Interviewer: How does an antibody grip a surface that mixes charges of both signs, exposed backbone and hydrophobic side chains? That is the problem at this site on bacterial dTDP-4-dehydrorhamnose 3,5-epimerase.

The target is: MKFEELSLSGAYLIHFDPFQDHRGSFSRIFCQEAFKREGLEHHFSQVNISFNKSKNTLRGLHFQISPYEEVKLISCTKGSVFDVIVDLRKDSKTYGKWQSVELSQKCSQALYVPKNFAHGFKTREDESELLYLISSPYIQNAAAGIYWRDPTLKIEWPDGPPILSSRDSELPKFTEVF

The starting Fv is: VH: QVQLQQSDAELVKPGASVKISCKASGYTLFALTDHWAKQKPEQGLEWIGYIIAWPGYTKYNEKFKGKATLTADKSSSTAYMQLNSLTSEDSAVYFCKRQEQPHWGQGTTLTVSS VL: DIQMTQSPASLSVSVGETVTITCRASENIEEEVAWYQQKQGKSPQLLVYAASQLADGVPSRFSGSGSGTQYSLKINSLQSEDFGSYYCQHYYSTPYTFGGGTRLEIK

Designer: All structures and outcomes here are computed, not measured. Numbering runs sequentially along each chain; binder residues carry VH or VL, and the rest are the target's. Each design is compared with the best so far, the template.

Interviewer: What about VH L29S with VL T94S? Neither original residue holds a steady contact.

Designer: Predicted affinity rises, and both enter the template. VH S29 rests against N141, while VL S94 makes no lasting contact. A small polar residue may suit that asparagine, though neither substitution is isolated.

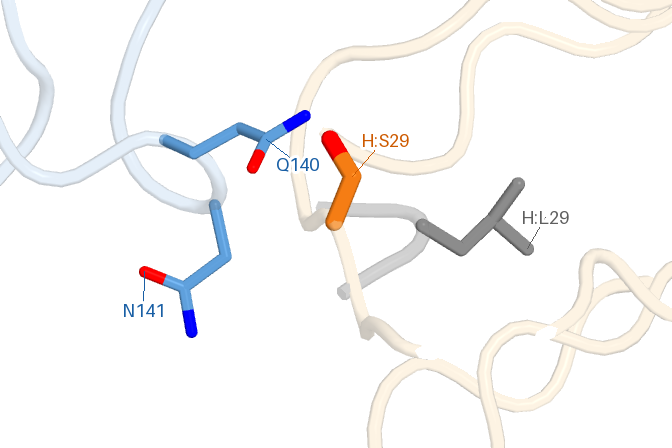
VH L29S near Q140 and N141, with the old side chain gray, the new one orange and target residues blue. The close-ups each come from a single predicted structure, whose polar contacts are dashed; a bond that most other predictions lack is treated as absent in the text.

Interviewer: And VH W54Y? The tryptophan lies against F63, I65, V177 and F178.

Designer: That is a far poorer predicted binder. Tyrosine keeps only I65, probably because its smaller ring cannot span this hydrophobic patch.

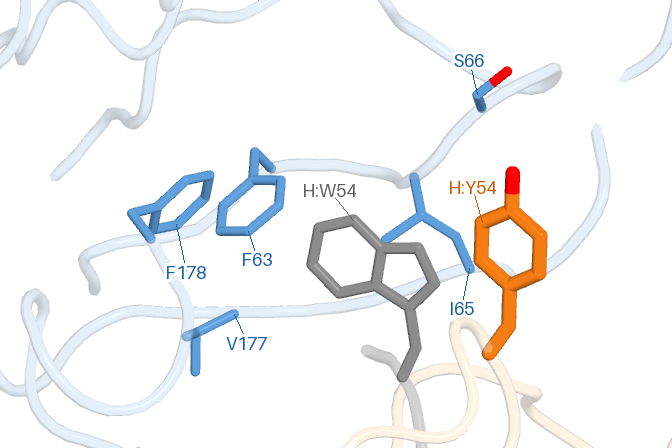
VH W54Y with target F63, I65, V177 and F178.

Interviewer: VH E100 forms a salt bridge with R167, and VL Y91 grazes Y147 and S169. What do VH E100T and VL Y91S do?

Designer: They are predicted to impair binding. The threonine has no steady partner, and the serine only brushes K173. Losing the bridge or the ring may outweigh gains elsewhere, including a salt bridge from VL E32 to K173.

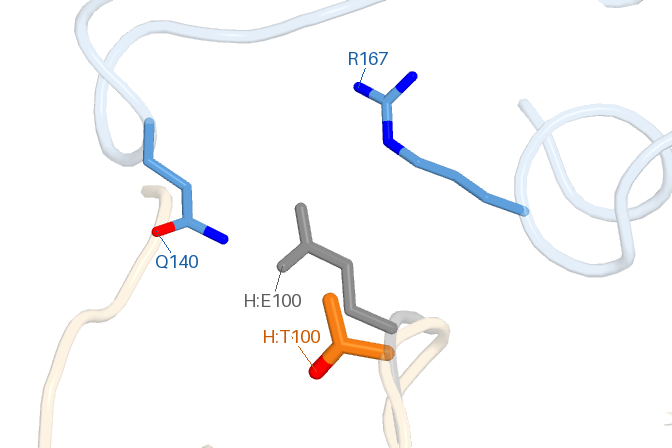
VH E100T with target Q140 and R167.

Interviewer: How about VH T28V, where the threonine just reaches N141?

Designer: It is predicted to be harmless, with no gain, so the template stays. Valine touches N141 just as lightly, suggesting the hydroxyl contributes little.

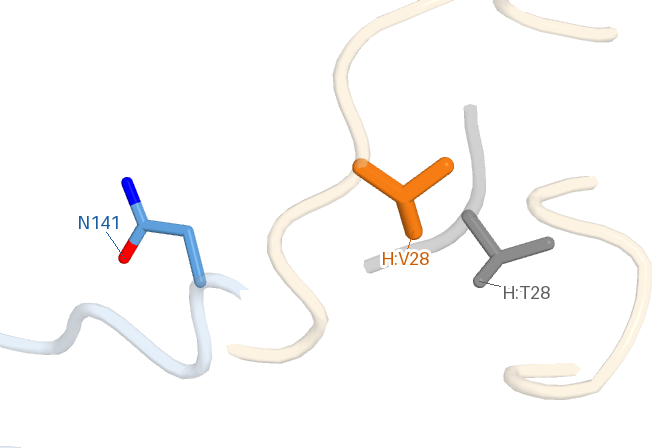
VH T28V beside target N141.

Interviewer: Take VH E100D with VL Y91W, again changing the R167 partner and the ring near Y147 and S169.

Designer: Predicted affinity falls sharply. Aspartate merely skims Q140, and tryptophan skims K173. The shorter acid apparently cannot reach R167, although the bulkier ring may share the blame.

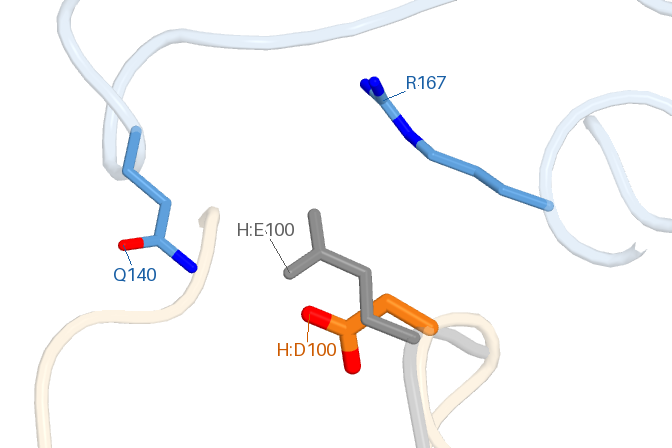
VH E100D with target Q140 and R167.

Interviewer: VL Q53 sits against I163 and hydrogen-bonds to the P162 and L164 backbone. What if VL Q53V accompanies VL Y91Q, at that lightly engaged tyrosine?

Designer: The pair is expected to hurt badly. No reliable bound arrangement emerges, so new contacts are unknown. Valine's side chain cannot form those hydrogen bonds, which is one possible cause.

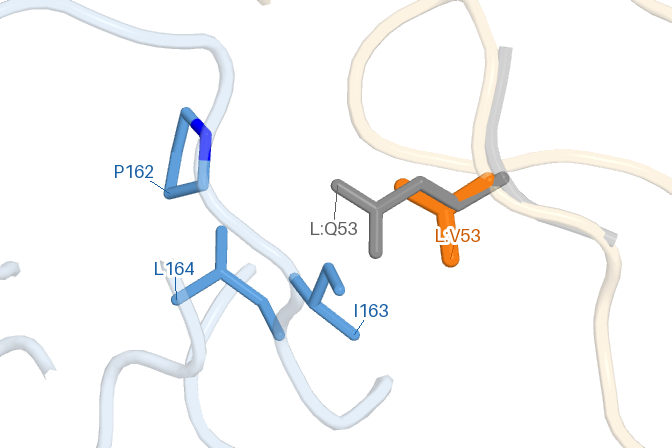
VL Q53V with target P162, I163 and L164.

Interviewer: And VH F30E with VH Q99K? The phenylalanine contacts I65 and N141, with a backbone hydrogen bond to the latter; the glutamine meets E170.

Designer: This is a much poorer predicted binder, with no trustworthy placement. An acid may be unwelcome beside hydrophobic I65, or lysine may be repelled by R167 despite the nearby E170.

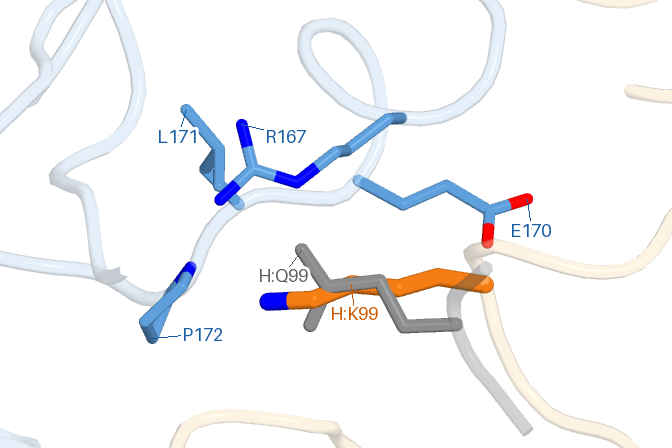
VH Q99K with target R167, E170, L171 and P172.

Interviewer: What of VH S29R with VL Y92E? The serine rests on N141, and the tyrosine grazes K173.

Designer: Predicted affinity falls. Arginine only brushes Y138, Q140 and A143, and glutamate stays marginal at K173, forming no salt bridge. Arginine may be too long for the serine's place.

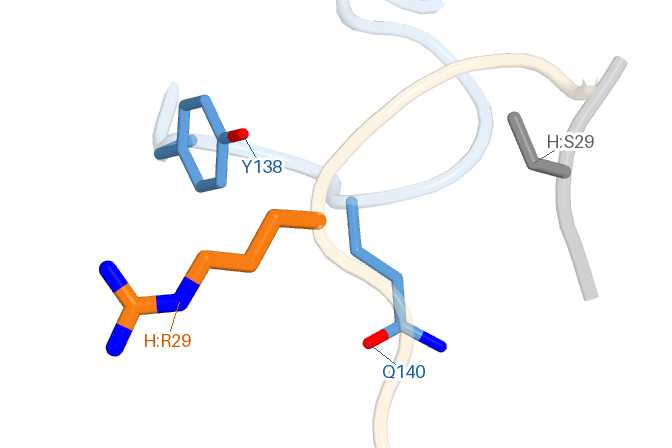
VH S29R near target Y138 and Q140, with the old binder laid onto the new pose.

Interviewer: Consider VH E100Q with VL Y49S. The glutamate pairs with R167; the framework tyrosine covers L164, S165, S166 and S169, hydrogen-bonding to the L164 and S166 backbone.

Designer: Together they are predicted to be very harmful, and the complex has no dependable geometry. Serine is probably too small to cover that stretch, though the lost charge could also matter.

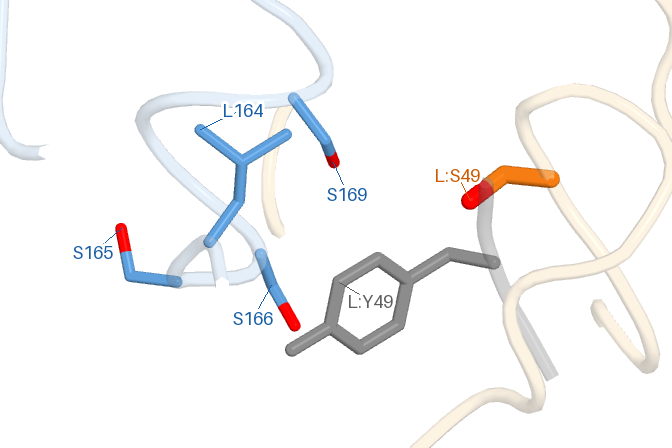
VL Y49S with target L164, S165, S166 and S169.

Interviewer: What happens with VH W54L and VH Y57H? The tryptophan spans the hydrophobic patch, and the tyrosine leans on E176.

Designer: Predicted affinity falls steeply, leaving no credible pose. Leucine, like tyrosine earlier, probably covers too little of the patch; histidine's share is unclear.

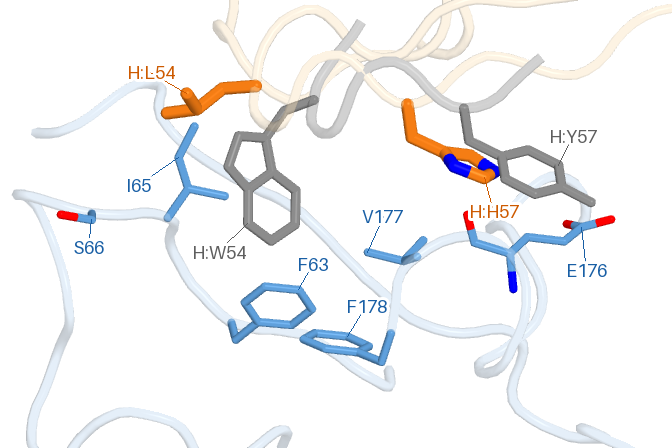
VH W54L and VH Y57H with target F63, I65, E176, V177 and F178.

Interviewer: And VL Y49S alone, at the tyrosine lying along L164 to S166 and S169?

Designer: It is predicted to impair binding severely, again without a settled pose. This substitution suffices for a large loss, presumably by removing both ring packing and hydrogen bonds to the target's backbone.

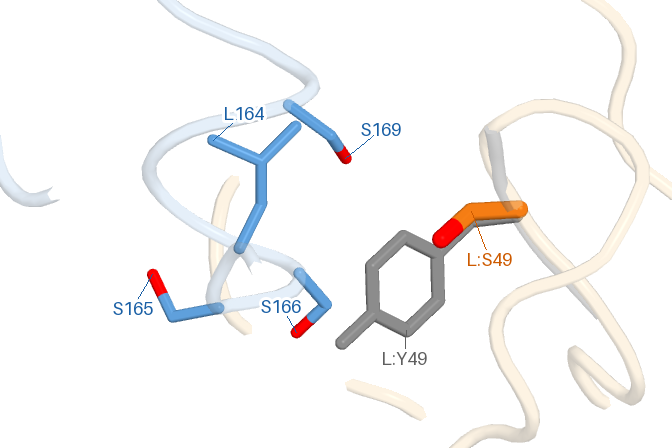
VL Y49S laid onto the earlier design's pose, with target L164, S165, S166 and S169.

Interviewer: How do VH Y57F and VH E100G fare, changing the ring on E176 and the acid paired with R167?

Designer: The design is a better predicted binder and becomes the template. Phenylalanine still leans on E176, so the hydroxyl looks dispensable. Glycine gives up the salt bridge, but its backbone hydrogen-bonds to E170. Its flexibility may allow a fit that threonine, aspartate and glutamine do not, though each comes with a second substitution.

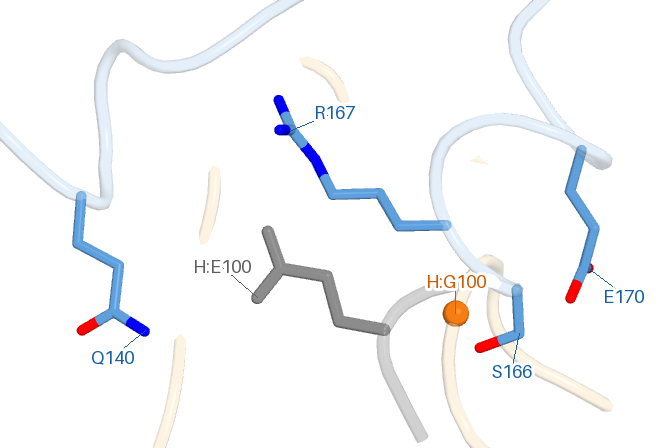
VH E100G with target Q140, S166, R167 and E170.

Interviewer: What about VH K97R with VL Y91W? The lysine forms a salt bridge with E170, and the tyrosine still grazes Y147 and S169.

Designer: They are expected to hurt. Arginine keeps the bridge, tryptophan settles against E170, and VL Y92 and VL Y96 gain hydrogen bonds, while VL Y49 loses its bond to S166. These contacts do not readily explain the result.

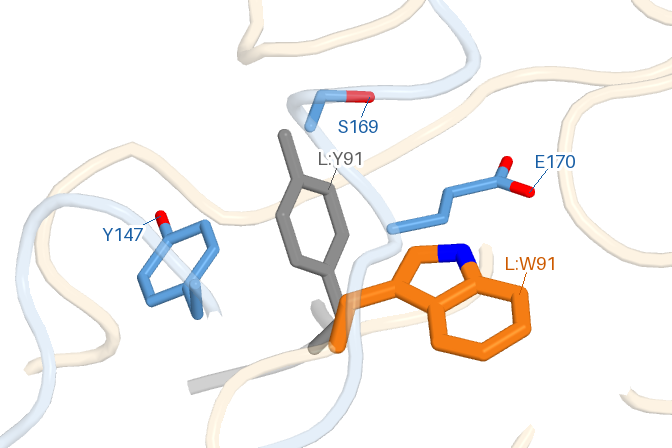
VL Y91W with target Y147, S169 and E170.

Interviewer: And VH F57W with VH G100Q, where the ring meets E176 and the glycine backbone bonds to E170?

Designer: Predicted affinity falls a long way, and the binder cannot be placed reliably. Both residues grow, so crowding is plausible, as is lost loop flexibility.

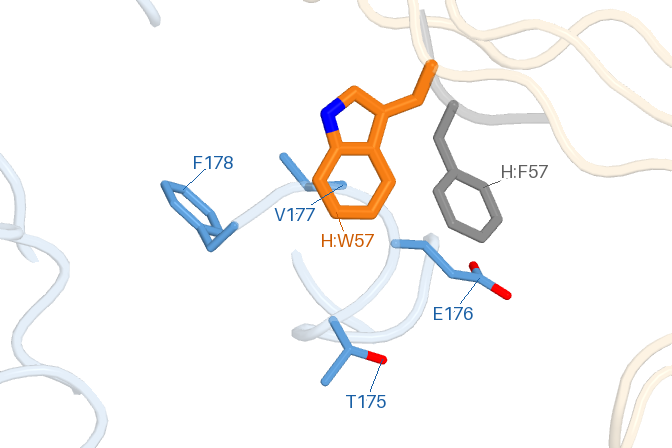
VH F57W with target T175, E176, V177 and F178.

Interviewer: VH L32 has no steady target contact. What does VH L32D do?

Designer: It is predicted to improve binding and joins the template. Aspartate forms a salt bridge with R167, probably helping because that arginine lost its acidic partner with VH E100G. Elsewhere, VL E30 gains packing against R149, and VL Q53 loses its bond to P162.

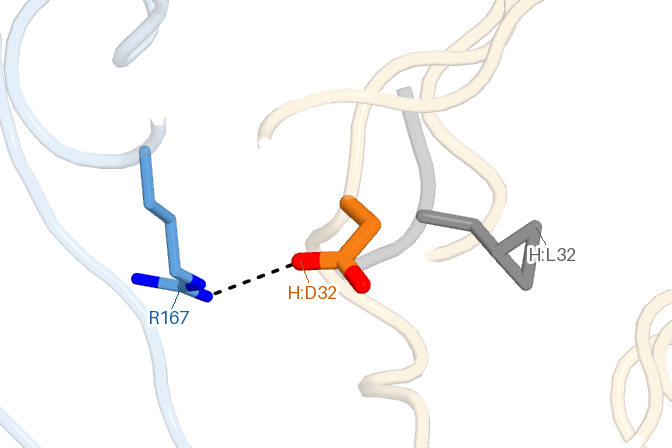
VH L32D beside target R167.

Interviewer: And VH T33S, where the threonine lightly touches E170 and P172?

Designer: Predicted affinity is about unchanged, so the template keeps threonine. Serine makes no steady contact, and VH Q99 loses its packing on L171; the methyl group seems to matter little.

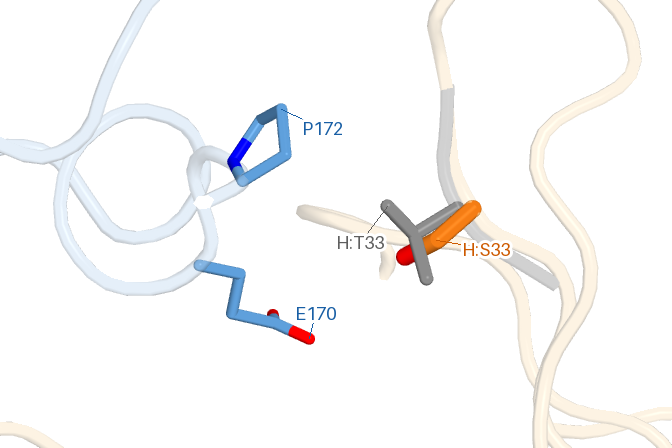
VH T33S with target E170 and P172.

Interviewer: Which design is best overall?

Designer: The one carrying VH L29S, VH L32D, VH Y57F, VH E100G and VL T94S. It is a far better predicted binder than the start, with a confidently modelled interface: VH: QVQLQQSDAELVKPGASVKISCKASGYTSFADTDHWAKQKPEQGLEWIGYIIAWPGFTKYNEKFKGKATLTADKSSSTAYMQLNSLTSEDSAVYFCKRQGQPHWGQGTTLTVSS VL: DIQMTQSPASLSVSVGETVTITCRASENIEEEVAWYQQKQGKSPQLLVYAASQLADGVPSRFSGSGSGTQYSLKINSLQSEDFGSYYCQHYYSSPYTFGGGTRLEIK

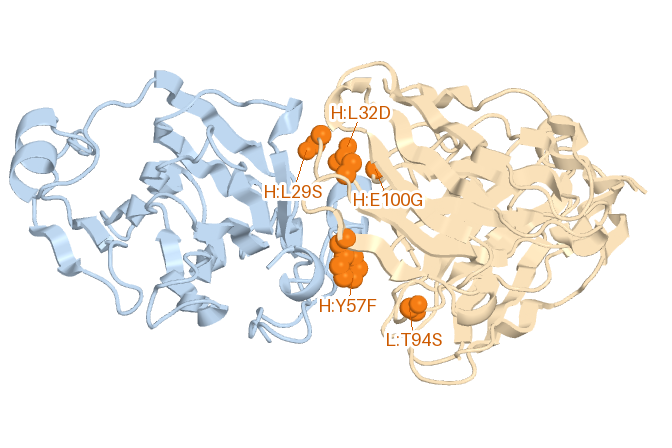
The whole final complex, with the target pale blue, the binder pale orange and side chains that differ from the start as orange spheres.

Interviewer: What does this target want from a binder?

Designer: The predictions most clearly favor large aromatics at VH W54, over the hydrophobic patch, and VL Y49, along the L164 to S166 backbone, plus an acid at VH D32 facing R167. The modelled interface also pairs VH K97 with E170 and VL E30 with R149, and sets VH F30 on I65 and VL Q53 against the L164 backbone.

Less firmly, since the evidence comes from paired substitutions, they favor small residues at VH S29 and VH G100, a single ring at VH F57, and keeping VL Y91. They argue against shrinking either aromatic anchor and, more tentatively, against enlarging those small residues or putting charge at VH F30 and VH Q99.